# Changing an antibody Fv against an archaeal sulfur carrier protein

The target is the molybdopterin synthase sulfur carrier subunit from Archaea: MNIKIRAFGRYKDLMGKSEIKIKLKKGKTIWDVIDLLTEKYPILEKEKRFIIVSRNHTYASLETKLQDGDVITIFPPIVSGG

The starting antibody Fv is: VH: EVQLVESGGGLVQPGGSLRLSCAASEFISSIPNMSWVRQAPGKGLEWVSVIYDDGDTDYADSVKGRFTISRDSSKNTLYLQMNSLRAEDTAVYYCARITSSGYFDYWGQGTLVTVSS VL: DIQMTQPPSPLFASVGDRVTITCRASQSIYPFLAWYQQKPGKAPKLLIYKASTLQSGVPSRFSGSGSETEFTLTISSLQPDDFATYYCQQDAEDPDTFGQGTKVEIK

This is the structural model for those sequences.
Amino acid sequence: MNIKIRAFGRYKDLMGKSEIKIKLKKGKTIWDVIDLLTEKYPILEKEKRFIIVSRNHTYASLETKLQDGDVITIFPPIVSGG
Amino acid sequence: EVQLVESGGGLVQPGGSLRLSCAASEFISSIPNMSWVRQAPGKGLEWVSVIYDDGDTDYADSVKGRFTISRDSSKNTLYLQMNSLRAEDTAVYYCARITSSGYFDYWGQGTLVTVSS
Amino acid sequence: DIQMTQPPSPLFASVGDRVTITCRASQSIYPFLAWYQQKPGKAPKLLIYKASTLQSGVPSRFSGSGSETEFTLTISSLQPDDFATYYCQQDAEDPDTFGQGTKVEIK
Repeated sequence: MNIKIRAFGRYKDLMGKSEIKIKLKKGKTIWDVIDLLTEKYPILEKEKRFIIVSRNHTYASLETKLQDGDVITIFPPIVSGG
Repeated sequence: EVQLVESGGGLVQPGGSLRLSCAASEFISSIPNMSWVRQAPGKGLEWVSVIYDDGDTDYADSVKGRFTISRDSSKNTLYLQMNSLRAEDTAVYYCARITSSGYFDYWGQGTLVTVSS
Repeated sequence: DIQMTQPPSPLFASVGDRVTITCRASQSIYPFLAWYQQKPGKAPKLLIYKASTLQSGVPSRFSGSGSETEFTLTISSLQPDDFATYYCQQDAEDPDTFGQGTKVEIK
């Protein structure tokens, strides 16, 4: 299963790239993608609980199962009232 | 606690068939992903087949076209139909539950299949 | 397929030793690695998943670590119950593949 991960905002800067491609077996979820990212880019570990995720242009729960060709986009949260 | 018990192993000639069963003591609120994993005598572990909660299946190349995994969810029972058996299929066959994280957390005690003339 | 390589067996050790078992993947799989313990005539038992997470009920003397392609299972003080064969398994890509196993034997 081929998955594309896109990073927006400060996550792009923290990862040093805007996009990576990964292969994952069937049954993996968005949680598994977040685990992979925070292990590969340890600086993201402090962001882990705050990361906003979309799957193919739709906000998605972390338990959502991935499908071949999915584009997973990670966003920093927007802080209002600040 | 989940308990898995395999049955249906035995001695069979090359080209023969066997059907393995794996009875589960309970499956609580959801249908789990399940696999067959085998171990030839004195050798390591080899993944054989998986059936997912949505009914999709997959097989190792060495058994594709000869083995069929299936499940009867009403009986909490997993099956492996093995056709066109070969000497290299001789192994202890384990059924195993796959966690939500993708790892094998419960294993049965195994059933021995011997393919010999 | 992703090949998983463990050093040839056996590994000889004494009760009380710190034992380190290594596993190498043919490509980056981190963190999708598990460790299993198997005793003769018994089914494998899950010890560690996601490279470093201890399965419930597994003694704390077991720990896992690793990066990208190289992984270790450590037993901090070997106990008599720990003489067994240990397998690594990658869960990053189909098909699931196992290392050949590392048998820990009494010295």

The target site comprises strand residues I22, K23 and L24, loop residues K25 to T29 and K65, and helical residues D32, D35, L36, E39 and K40. Binder residues are marked VH or VL and numbered sequentially along each chain.

All structures are computed, and each gain or loss in binding is a model's judgement of the interface rather than a measurement. Each design is made from, and compared with, the best so far, called the parent.

## Design 1

Is VL D91S/A92D predicted to be a better binder than the parent?

Result: No, it is predicted to be poorer. Neither it nor the starting Fv can be placed reliably on the target, so contacts cannot explain the loss.

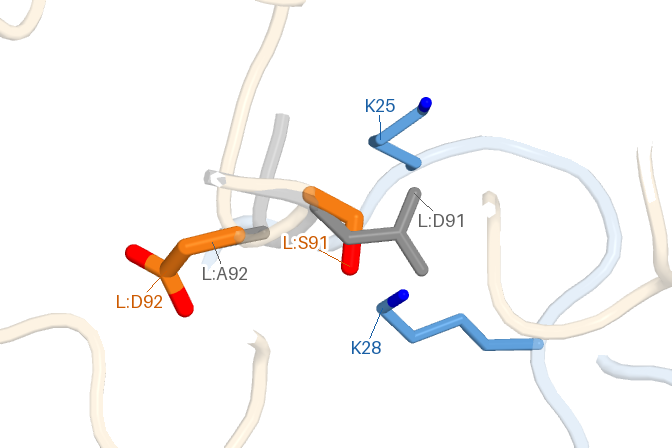
VL D91S/A92D near target K25 and K28, with old side chains gray, new ones orange and target residues blue. The close-ups each come from a single predicted structure, whose polar contacts are dashed; some don't hold up in repeat predictions, and the text doesn't count them.

## Design 2

Does VH Y52D/D53N with VL Y30N weaken predicted binding?

Result: No, predicted binding is about equivalent. VH N53 hydrogen-bonds to target K65 and VL N30 rests against target E39, while VH D52 finds no lasting partner. These contacts bring no clear advantage, and the starting Fv remains the parent.

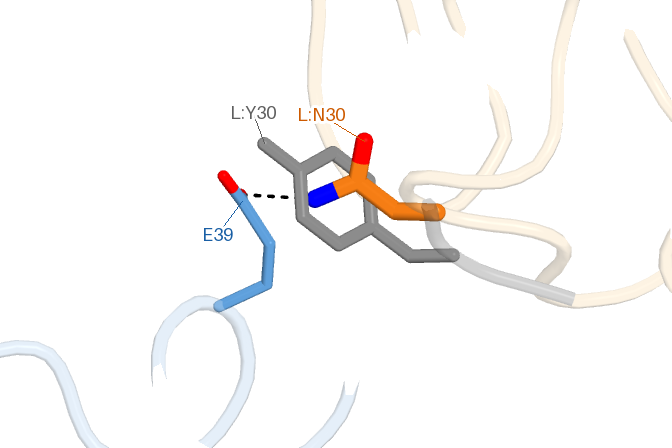
VL Y30N beside target E39.

## Design 3

If we swap in VL F32M/A92Y, does the modelled hold on the target change?

Result: Yes, the modelled hold loosens. There is still no dependable binding geometry from which to read a cause, and both changes are dropped.

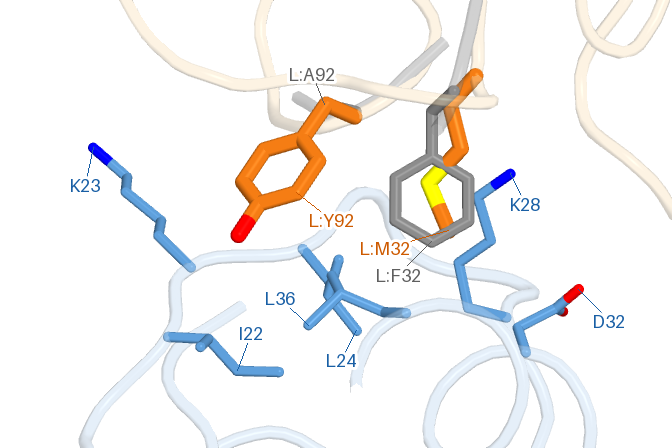
VL F32M/A92Y with target I22, K23, L24, K28, D32 and L36.

## Design 4

Which better describes VL F32G/A92F/D94N: a stronger predicted binder than the parent, or a weaker one?

Result: A weaker one, by prediction, again with no settled placement. Like design 3, it removes the ring at VL 32, but the accompanying changes prevent blaming that alone.

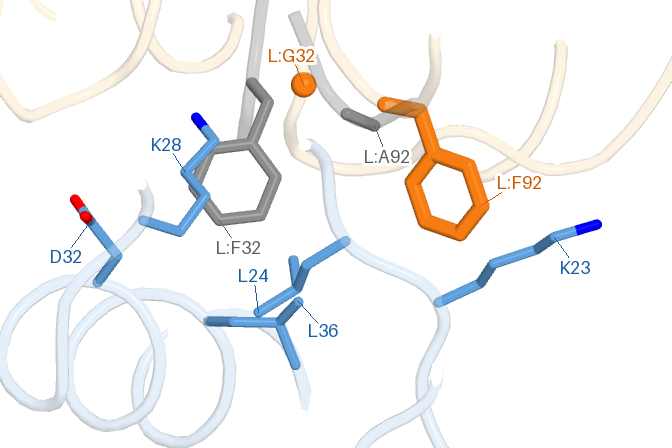
VL F32G/A92F with target K23, L24, K28, D32 and L36.

## Design 5

Is VL P31F/E93L expected to bind the target worse?

Result: No, it is expected to bind better, and it becomes the parent. The Fv now takes a defined position. In CDR-L1, VL F31 lies against target helix residues D35, L36 and E39, and in CDR-L3, VL L93 meets target strand residues K23 and L24.

Both new side chains are hydrophobic, and they plausibly anchor the Fv by covering the target's leucines and the carbon stems of their charged neighbours. Their separate contributions are unknown.

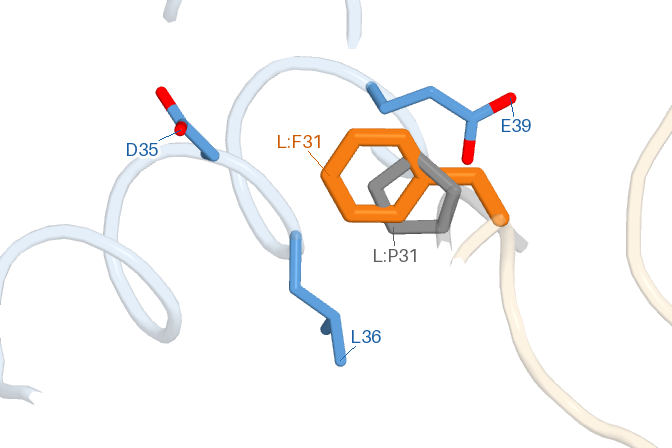
VL P31F with target D35, L36 and E39.

## Design 6

Given VH Y52F and VL D96Q, would the modelled binder hold on more firmly?

Result: Yes, more firmly in the model, and both changes carry forward. In CDR-H2, VH Y52 touches target K26, whereas F52, lacking the hydroxyl, also reaches G27. Nearby, VH T57 gains a backbone hydrogen bond to target K26, and VH D58 settles against that lysine. The salt bridge to target K65 passes from VH D53 to D54.

VL Q96 still touches target K25 but gives up the aspartate's salt bridge. A closer CDR-H2 fit may outweigh that loss, though neither change is tested alone.

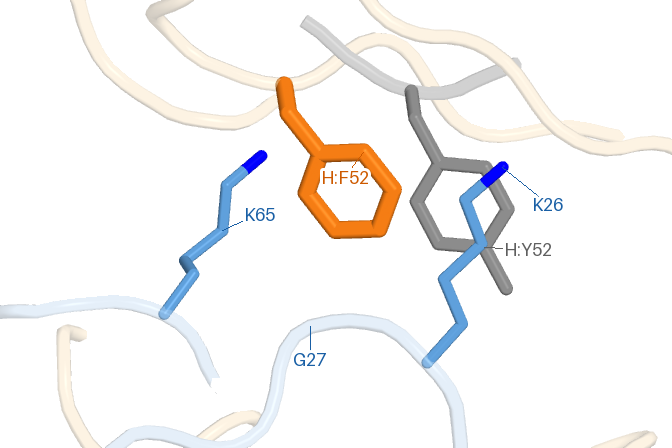
VH Y52F with target K26, G27 and K65.

## Design 7

Does VH F52L with VL F31M give a better predicted binder than the parent?

Result: No, a poorer one is predicted. VL M31 keeps the same target helix partners, but VH L52 leaves target K26 and only grazes G27 and K65. VH T57 and D58 also release target K26, and VL Y30 loses its hydrogen bond to the target K23 backbone.

New polar contacts from VH D53 and S101 do not make up the difference. Either flat ring, or both, may fit better than its aliphatic replacement.

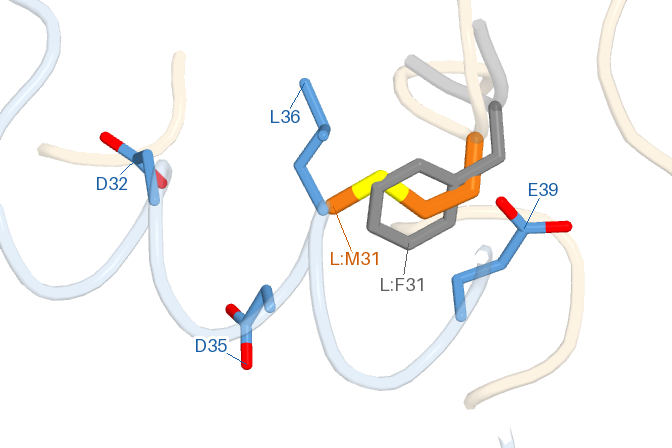
VL F31M with target D32, D35, L36 and E39.

## Design 8

Does VH F52G make this a weaker binder in the model?

Result: Yes, the model makes it far weaker. Glycine has no side chain to lay against target K26 and G27, and VH T57 and D58 again lose K26. Hydrogen bonds gained by VH S101 and VL Q96 fail to compensate. This single change suggests that the ring both covers the target loop and positions its own neighbours.

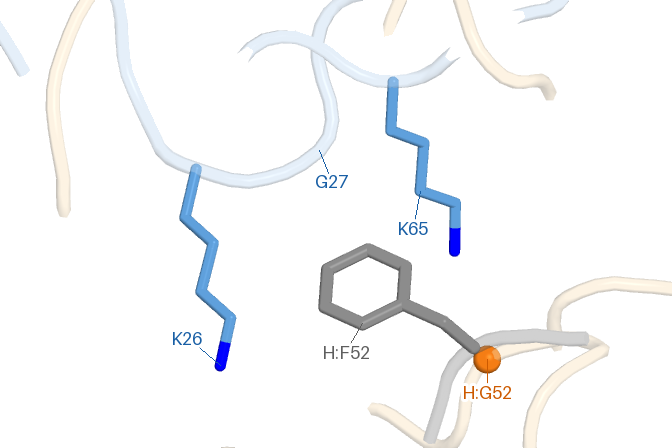
VH F52G with target K26, G27 and K65.

## Design 9

With VH F52R and VL K50R swapped in, is the predicted hold any different?

Result: Yes, the binder is predicted to lose some hold. VL R50 preserves the salt bridge to target D35. VH R52 still touches target K26, but brings positive charge close to K25 and K26, and the VH T57 and D58 contacts disappear. Repulsion and the missing ring are likely causes, despite new salt bridges from VH D53 and VL D94.

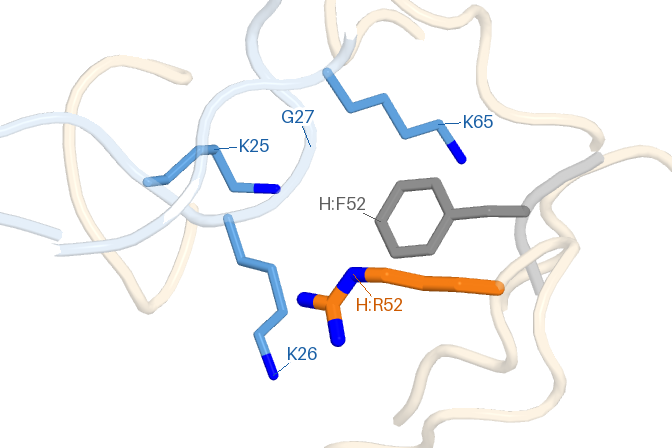
VH F52R with target K25, K26, G27 and K65.

## Design 10

Is VH D58N with VL Y30M/L93I computed to be a stronger binder or a weaker one?

Result: It is computed to be much weaker. VH N58 loses target K26. VL M30 keeps target L24 and L36 but lacks the tyrosine's hydrogen bond to the K23 backbone. VL I93, branched nearer the main chain than leucine, retains target K23 but misses L24. Each change sheds a contact, so none can be singled out.

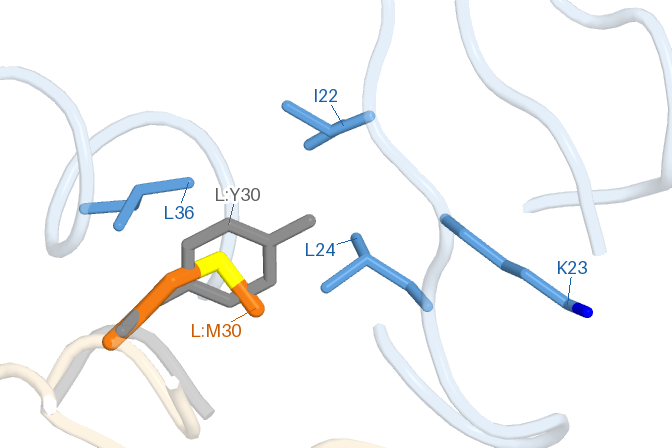
VL Y30M with target I22, K23, L24 and L36.

## Design 11

Is VL D91Y predicted to bind worse than the parent?

Result: No, it is predicted to bind about equally, and the parent stays. Tyrosine forfeits the aspartate's salt bridges to target K25 and K28 but keeps the backbone hydrogen bond to K28. In CDR-H3, VH S100 and S101 gain backbone hydrogen bonds with target K28, perhaps offsetting both that loss and the lapsed VH T57 and D58 contacts.

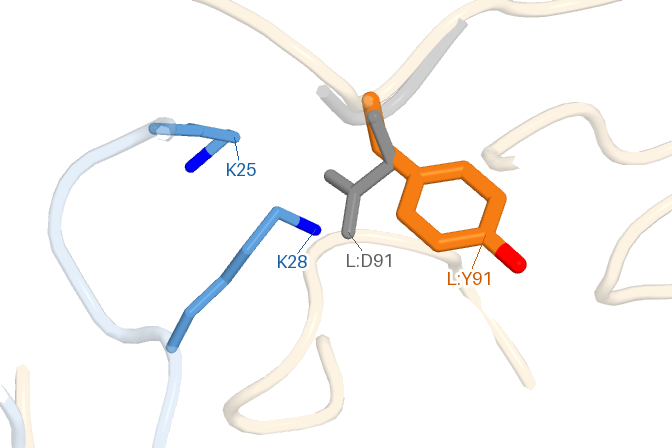
VL D91Y with target K25 and K28.

## Design 12

Would VL F32R give a firmer predicted hold on the target?

Result: No, the predicted hold is far less firm. The parent's VL F32 sits among target L24, K28, D32 and L36, and with arginine the Fv has no reliable placement. Although arginine could in principle pair with target D32, its charge probably suits the leucines and lysine poorly.

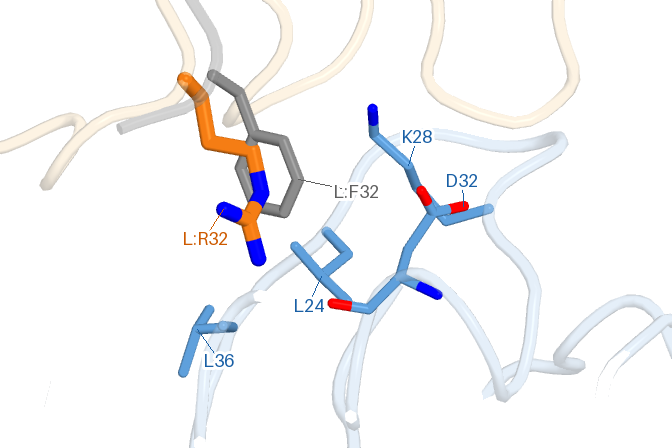
VL F32R laid onto the parent's pose, with target L24, K28, D32 and L36.

## Design 13

Is VL F31L/F32N/L93K expected to be a better binder than the parent?

Result: No, it is expected to be far poorer, and its position on the target becomes uncertain. The rings that meet target L36 are both gone, and a lysine replaces the leucine beside target K23 and L24. Together the changes probably dismantle the hydrophobic patch joining the target's strand and helix to VL.

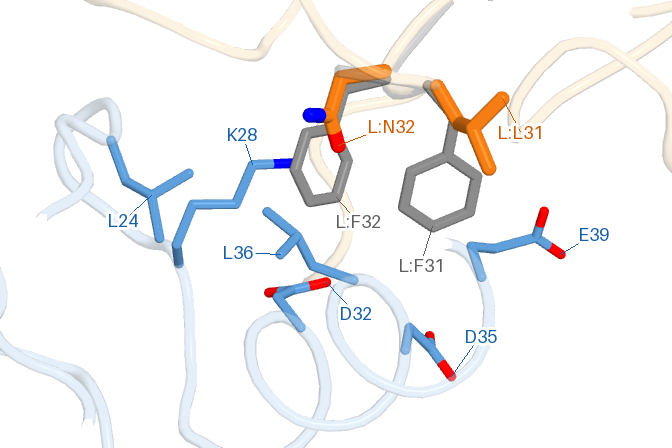
VL F31L/F32N laid onto the parent's pose, with target L24, K28, D32, D35, L36 and E39.

## Design 14

Does VH S100R with VL D94Q weaken computed binding?

Result: Yes, computed binding is weaker. Neither serine nor arginine at VH 100 makes a persistent contact here. VL D94 lies along target K25 and hydrogen-bonds to the K26 backbone, while Q94 merely brushes K25. VH D58 also loses target K26. Removing an acid beside these lysines seems the likelier cause, though it is not isolated.

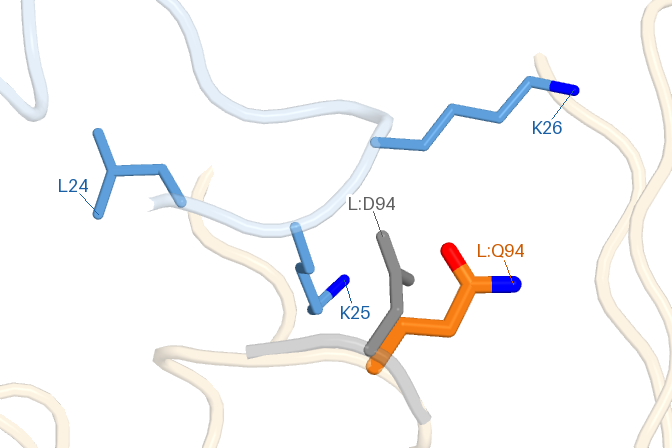
VL D94Q with target L24, K25 and K26.

## Design 15

If we swap in VL F32W, does the modelled binder hold on any differently?

Result: Yes, it holds on better in the model and becomes the parent. Tryptophan meets the same target residues as phenylalanine: L24, K28, D32 and L36. Its larger ring plausibly covers them more fully. The gain comes even though VL Y30 loses target L24 and its hydrogen bond to the K23 backbone.

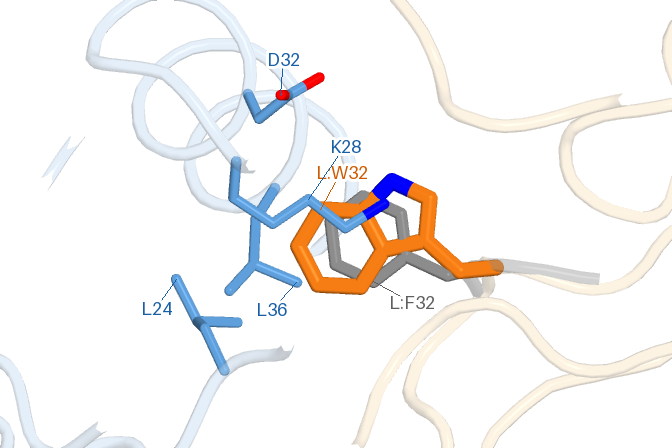
VL F32W with target L24, K28, D32 and L36.

## Design 16

Which describes VL L93V: a stronger predicted binder than the parent, or a weaker one?

Result: A weaker one is predicted. Leucine rests on target K23 and L24, whereas valine only skims K23 and K25. It appears too short to reach target L24, and a new hydrogen bond from VH S100 to target D32 does not compensate.

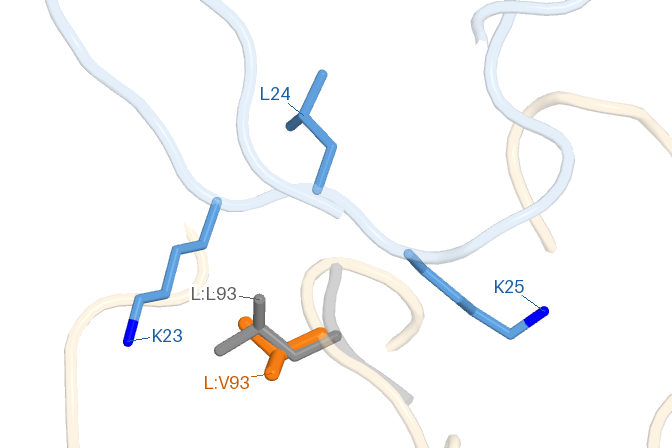
VL L93V with target K23, L24 and K25.

## Design 17

Is VL Y30F/D91Y/Q96D expected to bind the target worse?

Result: No, it is expected to bind better, and the changes are kept. VL Y30 touches only target L36, while the less polar F30 also reaches I22 and K40. VL Y91 again gives up its salt bridges, but the restored VL D96 and the existing D94 now both pair with target K25.

VH S100 and S101 gain hydrogen bonds with target K28, while VH T57 loses its bond to K26. Since VL D91Y alone is neutral in design 11, the gain may come from the other changes or from the combination.

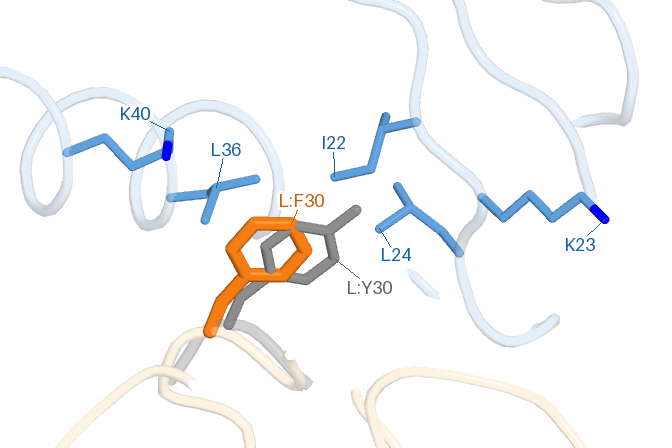
VL Y30F with target I22, K23, L24, L36 and K40.

## What this target wants from a binder

Design 17 is the best overall and is predicted to bind far better than the start, with a confidently modelled interface. It carries VH Y52F and VL Y30F/P31F/F32W/D91Y/E93L.

Its sequence is: VH: EVQLVESGGGLVQPGGSLRLSCAASEFISSIPNMSWVRQAPGKGLEWVSVIFDDGDTDYADSVKGRFTISRDSSKNTLYLQMNSLRAEDTAVYYCARITSSGYFDYWGQGTLVTVSS VL: DIQMTQPPSPLFASVGDRVTITCRASQSIFFWLAWYQQKPGKAPKLLIYKASTLQSGVPSRFSGSGSETEFTLTISSLQPDDFATYYCQQYALDPDTFGQGTKVEIK

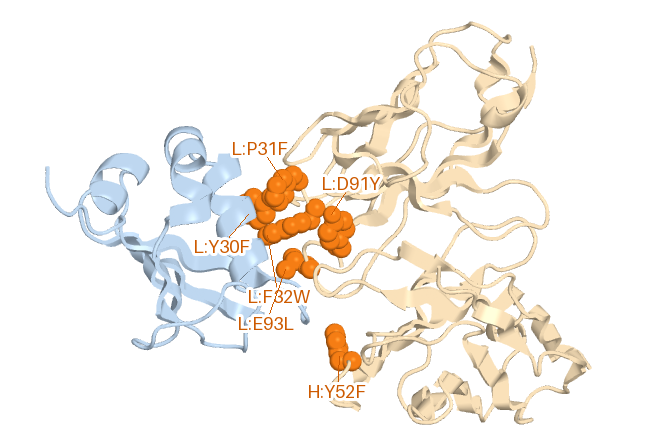
The final complex, with the target pale blue, the binder pale orange and side chains that differ from the start as orange spheres.

The predictions favor broad hydrophobic cover over target L24 and L36. Single changes support tryptophan over phenylalanine at VL 32 and leucine over valine at VL 93. Phenylalanines at VL 30 and 31 extend the patch, though their support comes from combined changes. On the target loop, the predictions favor phenylalanine at VH 52 against K26.

Around this core, the favored design matches the target's charges. VL D94 and D96 pair with target K25, VH D56 with target K26, VH D53 with target K65, and VL K50 with target D35. Backbone hydrogen bonds tie VH S100, VH S101 and VL Y91 to target K28, and VL A92 to target K25. Some salt bridges appear negotiable, since those of VL 91 can go at little predicted cost.

The predictions disfavor arginine at VL 32, glycine at VH 52 and a shorter side chain at VL 93. With less certainty, they also argue against positive charge at VH 52 and against losing the acid at VL 94. In these models, extra polar contacts elsewhere do not repay the loss of a well-placed ring or leucine.